The target is an integron gene cassette protein from an uncultured bacterium. Its site is a patch of mostly nonpolar helix surface, bordered by loops and strands that carry charged side chains.

Target sequence: MARAKLLIVPVLVLATACGYFKSGTWEDDPKNFRRAWGVPPPEGMNVIHSWYRRSAHFTREEVYYFELVGDPALAEAFAEVNNMAAADPATLEGHGFCFDRPEWFAPEHPDRYHVWVGPRRSSLVLREEESDRIFVYACQL

Starting binder, a 63-residue minibinder: MNENYSRALRNVLFVITLAAKRAKSREEFMEAVKKLMAERGDRLTPEEKAEVKKVVEEYSLKN

Structure prediction before any mutation:
Amino acid sequence: MARAKLLIVPVLVLATACGYFKSGTWEDDPKNFRRAWGVPPPEGMNVIHSWYRRSAHFTREEVYYFELVGDPALAEAFAEVNNMAAADPATLEGHGFCFDRPEWFAPEHPDRYHVWVGPRRSSLVLREEESDRIFVYACQL
Amino acid sequence: MNENYSRALRNVLFVITLAAKRAKSREEFMEAVKKLMAERGDRLTPEEKAEVKKVVEEYSLKN
Repeated sequence: MARAKLLIVPVLVLATACGYFKSGTWEDDPKNFRRAWGVPPPEGMNVIHSWYRRSAHFTREEVYYFELVGDPALAEAFAEVNNMAAADPATLEGHGFCFDRPEWFAPEHPDRYHVWVGPRRSSLVLREEESDRIFVYACQL
Repeated sequence: MNENYSRALRNVLFVITLAAKRAKSREEFMEAVKKLMAERGDRLTPEEKAEVKKVVEEYSLKN
């Protein structure tokens, strides 16, 4: 009896955790930043739009799109860690995306952005030159 | 950066790099690293944790 009751509590906790890691697509979900990077957005960083897709936790498929405002350092940090290279703003038009690009992932004036592209076009970052607006895309299949 | 880094390691290093660029002090940076590793550290192999430690030490030396 006591062992069975003790097992019920851990099973419920595990079931909740497993549900958190299930495959899915989440659009504008406040949890998407944490899904992608394991922490909430830093103070002053605002997630304007997000799109996150993950397959079952035993696979490596992960795709995300973010529109962020608040700190351009995020673009530089992401580009640095992912060994991204500077690219022409026109690259956005020809970049091929793993899944349908959200309509909001469309900078109004692309020529005002610094652009980085990851190896094998696995990621794309755009940072507006005179603001703190950032677009981030990554695809790992 | 090593192109063979796992996704988990790259994401942790991204957050550490961001924290290094944002932190106002070494103490603030180290607190951010501590919180991150509590949340995501279990996803890393011992070798990957050693790489994280090396990167954190490099940022700490730069102030």

The binder's first helix lies across target W37, V39, L74, A77, F78 and V81, and its second helix reaches target R34, R35 and G38. Every structure and every effect on binding described here is computed rather than measured. Each round alters the working design, the best so far, and is judged against it.

Round 1. Grafting R40->E onto the starting binder leaves its predicted grip about the same. In the second helix, the arginine hydrogen-bonds to the backbone of target R34 and R35 and rests against G38, whereas glutamate only grazes G38. Those bonds seem dispensable here, though a new contact between binder T17 and target E80 may compensate. R40 stays.

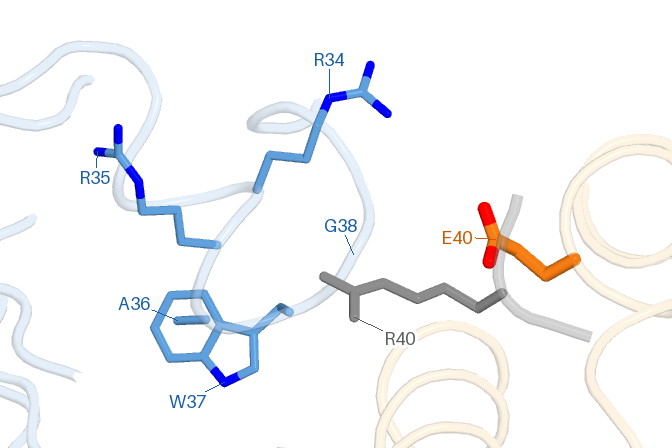
R40->E beside target R34, R35 and G38, with the old side chain in gray, the new one in orange and target residues in blue. The close-ups each come from a single predicted structure, whose polar contacts are dashed; some don't hold up in repeat predictions, and the text doesn't count them.

Round 2. Following L18->M, the binder is predicted to bind more weakly. Leucine, in the first helix, touches target A73, L74 and A77, while methionine reaches only L74. The flexible, unbranched chain probably covers this nonpolar patch less well, and L18 is retained.

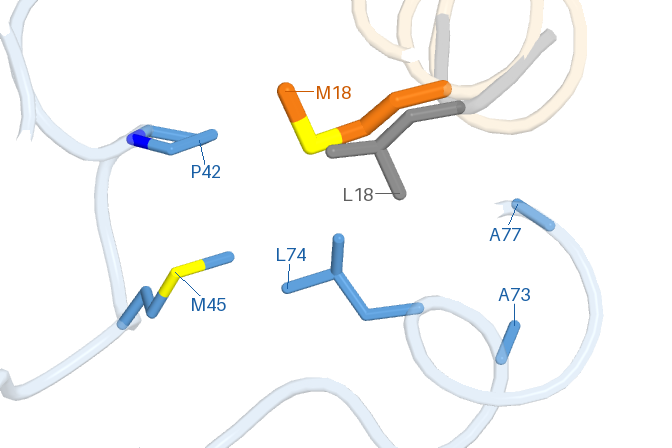
L18->M near target A73, L74 and A77.

Round 3. The pair M1->Y and A8->E is computed to be beneficial for binding. At the N-terminus, methionine touches only target V81; tyrosine lies against both E80 and V81, and its backbone hydrogen-bonds to N83. In the first helix, A8 has no lasting contact, but glutamate forms a salt bridge with target R54. Broader packing and charge pairing could each contribute, and both substitutions enter the working design.

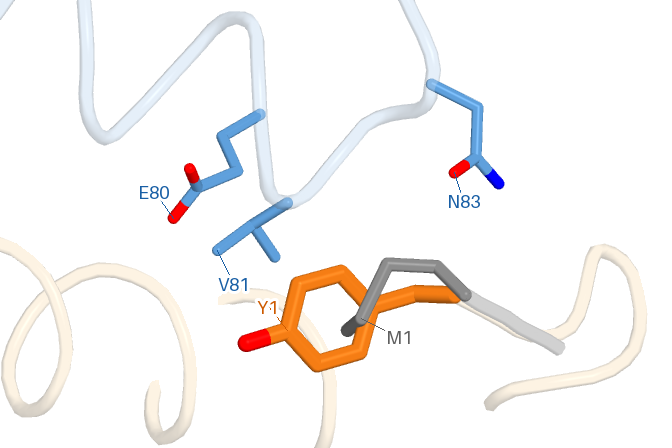
M1->Y near target E80, V81 and N83.

Round 4. Adding R22->H loosens the modelled grip. From the first helix, arginine forms a salt bridge with target D71 and a hydrogen bond to the backbone of E43. Histidine still touches P42 and hydrogen-bonds to D71, but makes neither original link, plausibly because it is shorter and mostly uncharged. R22 stays.

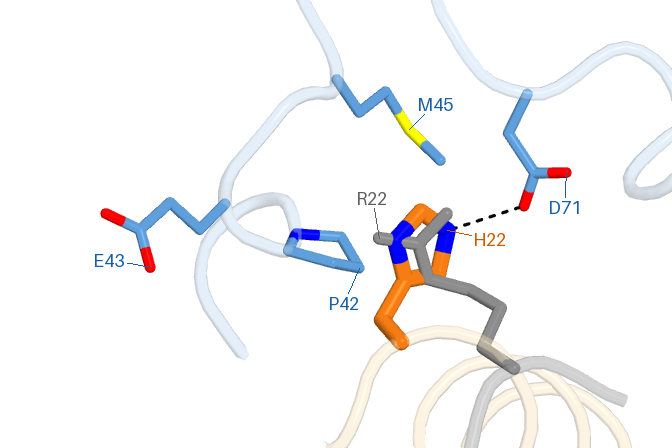
R22->H beside target P42, E43 and D71.

Round 5. With N11->D and F14->M, predicted binding is far weaker. Binder N11 donates hydrogen bonds to target E62 and the backbone of A36; aspartate loses both and sets a negative charge beside E62. Methionine meets the same target residues as F14 (W37, L74, A77, F78 and V81), though without a broad ring. Charge repulsion is a plausible cause, but the two effects cannot be separated. Both are dropped.

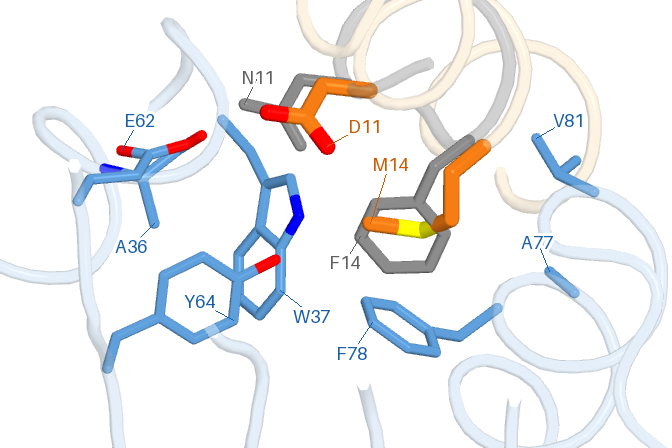
N11->D and F14->M among target A36, W37, E62, A77, F78 and V81.

Round 6. V15->R is expected to be strongly detrimental to binding. Valine, in the first helix, nestles against target W37 and V39. Arginine finds no stable partner, the binder shifts, and its N11 loses the bond to the target A36 backbone. A long, charged chain seems ill suited to this tight nonpolar spot, so V15 remains.

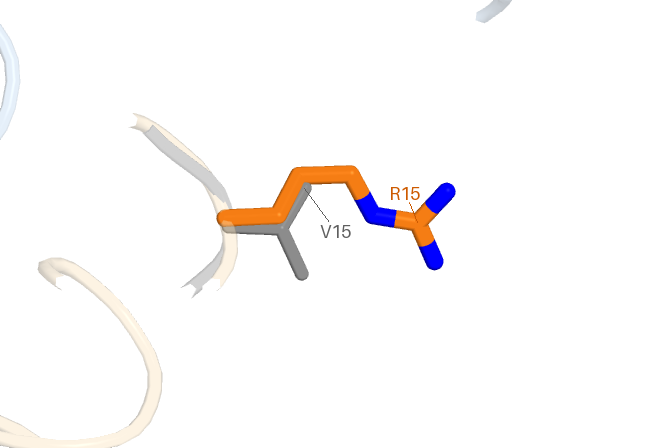
V15->R with the old binder laid onto the new pose, where no target residue is near enough to draw.

Round 7. Introducing R7->I improves the predicted grip. This first-helix arginine forms a salt bridge with target E62 and touches Q140, while isoleucine packs against both. Binder S6 and E8 gain contacts with target R60, although Y1 and R10 each lose a hydrogen bond. Compact packing against the strands may be worth more than the salt bridge. I7 is carried forward.

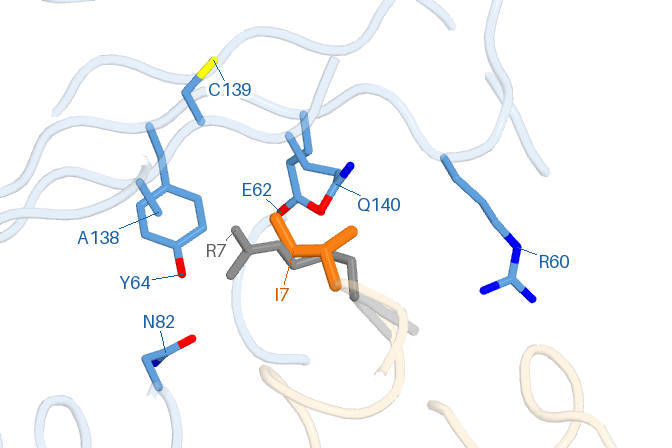
R7->I near target R60, E62 and Q140.

Round 8. After V15->F, the binder is predicted to bind far more weakly. Valine's fit against target W37 and V39 gives way to a complex that cannot be modelled with confidence. Phenylalanine is nonpolar, so together with the arginine result this suggests a limit on size. V15 is kept.

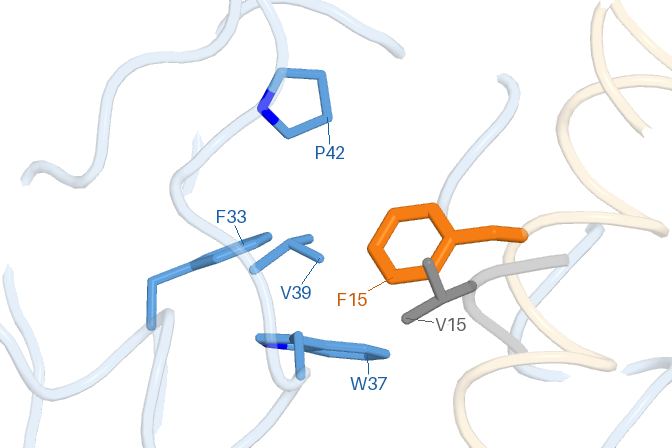
V15->F beside target W37 and V39.

Round 9. L18->F is computed to be roughly neutral for binding. The ring preserves leucine's contacts with target A73 and L74 and adds P42 and D71, while binder N11 loses a hydrogen bond to target W37. There appears to be room for bulk here, but no clear reward. L18 stays.

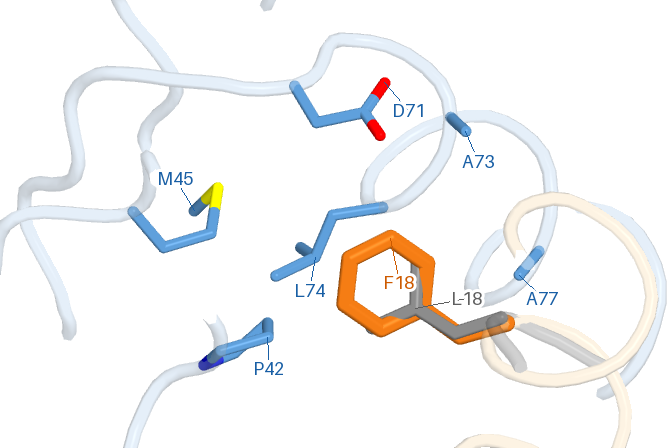
L18->F among target P42, D71, A73 and L74.

Round 10. Grafting Y1->W and N11->Y onto the working design greatly loosens its predicted grip. Beforehand, binder Y1 lies on target E80 and V81, and N11 hydrogen-bonds to target W37, E62, Y64 and the A36 backbone. The variant has no reliable placement. Tyrosine probably cannot reproduce asparagine's compact network, but the tryptophan may also matter. Neither is adopted.

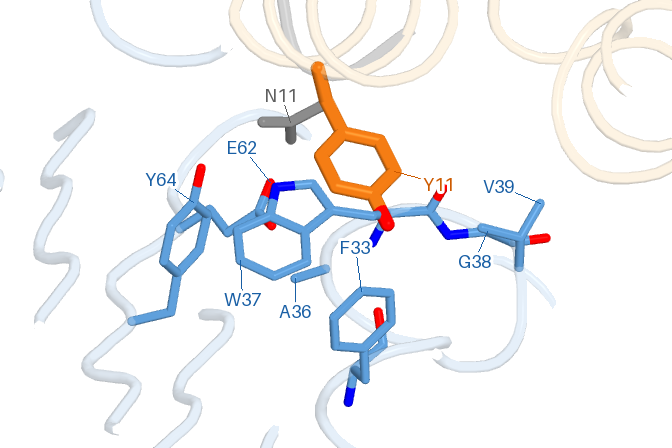
N11->Y, with the variant laid onto the earlier pose, near target A36, W37, E62 and Y64.

Round 11. Following L36->W, modelled binding is much weaker. In the second helix, leucine rests on target V39. Tryptophan instead touches G38 and hydrogen-bonds to the backbone of W37, while binder R40 loses its contacts with target A36 and W37. The large ring may crowd this edge of the interface. L36 is retained.

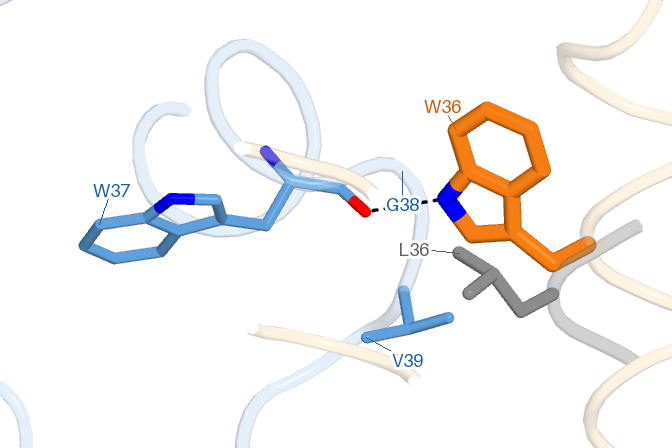
L36->W beside target W37, G38 and V39.

Round 12. Together, L18->A and R40->S are predicted to be very detrimental. Binder L18 had covered target A73 and L74, and R40 had bonded to the backbone of target R34, R35 and A36; with both shortened, the binder's position is uncertain. Since position 40 tolerated glutamate in an earlier design, lost packing at 18 is the likelier cause, though it is not tested alone. Both are discarded.

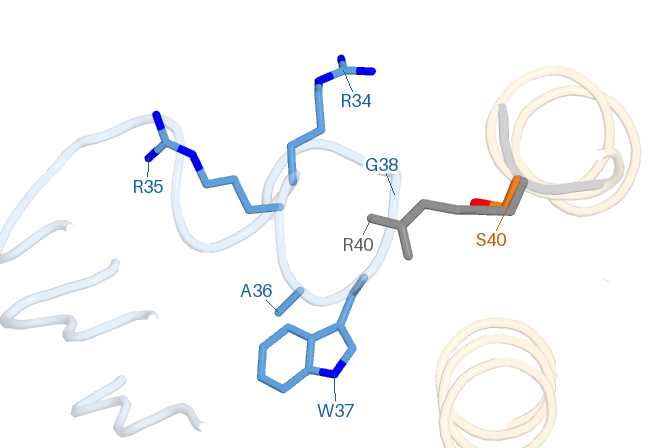
R40->S, with the variant laid onto the earlier pose, near target R34, R35 and A36.

Round 13. Making R10->Q loosens the computed grip. This first-helix arginine only brushes target V81 and N82, and glutamine sits more fully against N82. Binder S6 and E8 lose their contacts with target R60, so the cost may be indirect; the local contacts do not explain it. R10 stays.

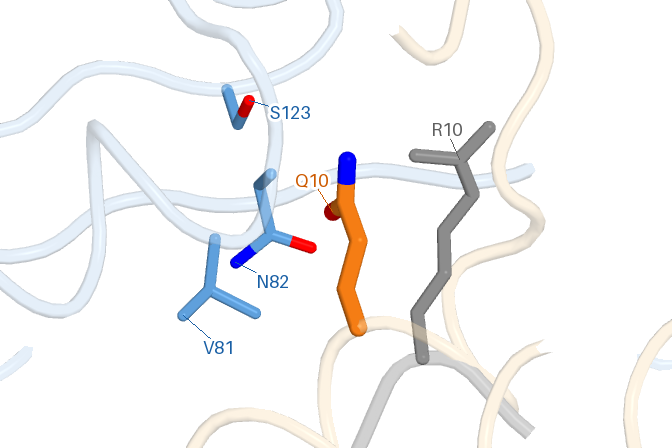
R10->Q near target V81 and N82.

Round 14. With K21->E and L36->I, the binder is expected to bind far more weakly. Binder K21, in the first helix, lies along target A73 and A77 and forms salt bridges with E76 and E80, while binder L36 touches target V39. No dependable pose emerges for the variant. Glutamate would face two like charges, although isoleucine's different branching could also contribute. Neither is kept.

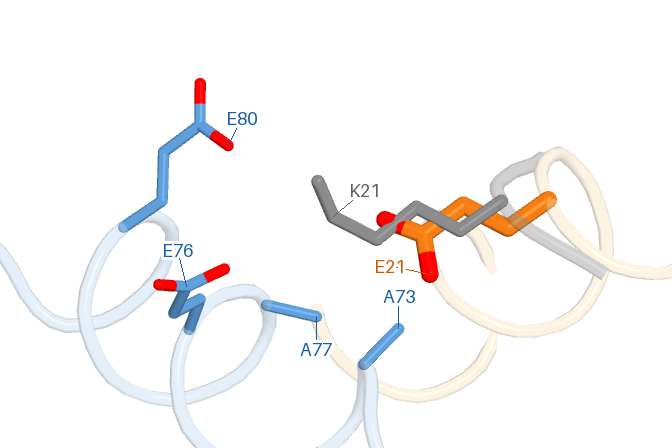
K21->E near target A73, E76, A77 and E80.

Round 15. K21->M is predicted to be about neutral for binding. Methionine gives up both salt bridges and touches only target A73, while binder I7, E8 and R10 pick up contacts elsewhere. The positive charge thus seems optional, even if a negative one may be harmful. K21 remains.

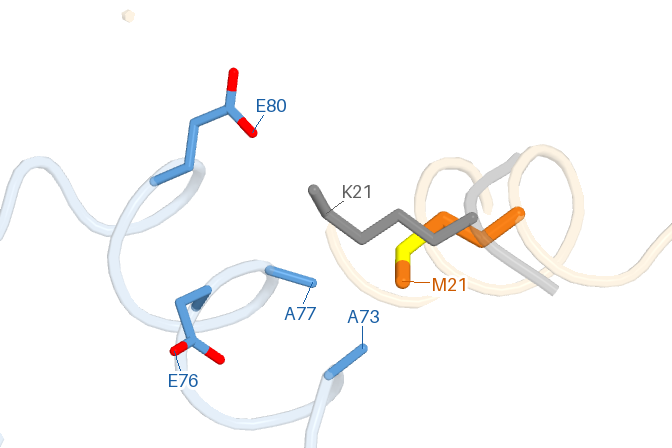
K21->M beside target A73, E76, A77 and E80.

Round 16. Placing R10->E in the working design sharply loosens its predicted grip. Where arginine makes only glancing contact, glutamate touches target N82 and hydrogen-bonds to S123. However, binder S6 and E8 again lose target R60, and F14 loses target A77. Taken with glutamine, this suggests that positive charge at position 10 helps seat the helix, though no direct partner accounts for it. R10 is kept.

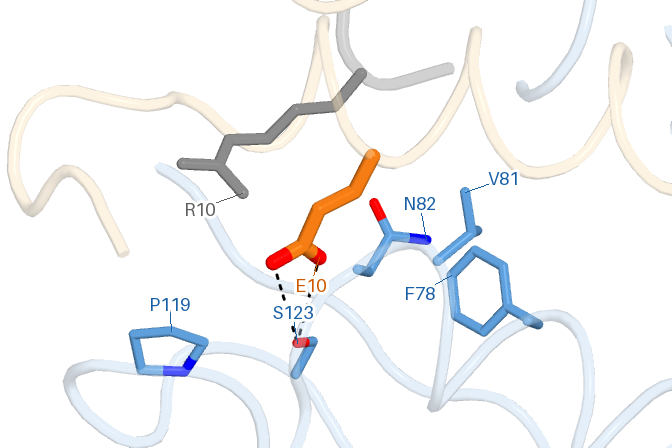
R10->E near target V81, N82 and S123.

Round 17. Following Y59->K, the binder is predicted to bind more strongly. From the third helix, tyrosine scarcely reaches target E80, whereas lysine forms a salt bridge with it. Binder Y1 also regains its backbone hydrogen bond to target N83. A flexible cation probably suits this acidic rim, and K59 joins the working design.

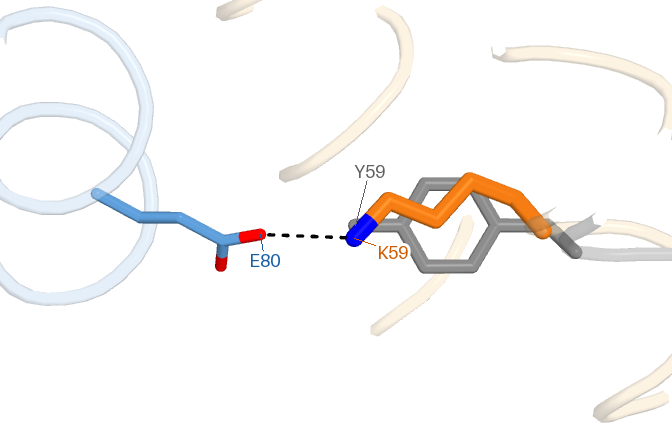
Y59->K beside target E80.

The best design overall carries M1->Y, R7->I, A8->E and Y59->K. Its interface is modelled with confidence, and its predicted binding is far better than that of the starting binder.

Final sequence: YNENYSIELRNVLFVITLAAKRAKSREEFMEAVKKLMAERGDRLTPEEKAEVKKVVEEKSLKN

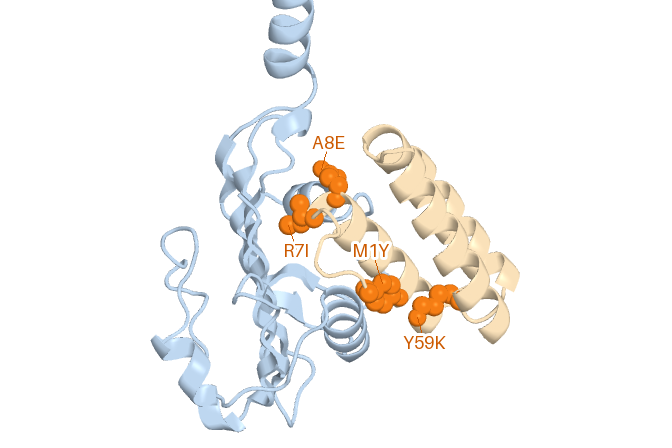
The whole final complex, with the target in pale blue, the binder in pale orange and the side chains that differ from the start as orange spheres.

For this target, the predictions favor a nonpolar core on the binder's first helix: F14 against target W37, L74, A77 and F78, a small V15 against target W37 and V39, and leucine or phenylalanine at 18 over target A73 and L74. Beside that core, they favor binder N11 for its hydrogen bonds, I7 against target E62 and Q140, and L36 on target V39. Binder Y1 and E8 are supported as a pair.

Around the rim, the predictions favor positive side chains: binder R22 toward target D71, K59 toward target E80, and R10 for less evident reasons. Binder positions 21 and 40 look more forgiving, accepting methionine and glutamate respectively. The substitutions to avoid are large residues at 15, tryptophan at 36, methionine at 18, histidine at 22, and glutamine or glutamate at 10. Aspartate or tyrosine at 11, alanine at 18 and glutamate at 21 also look unfavorable, though each is seen only alongside another change.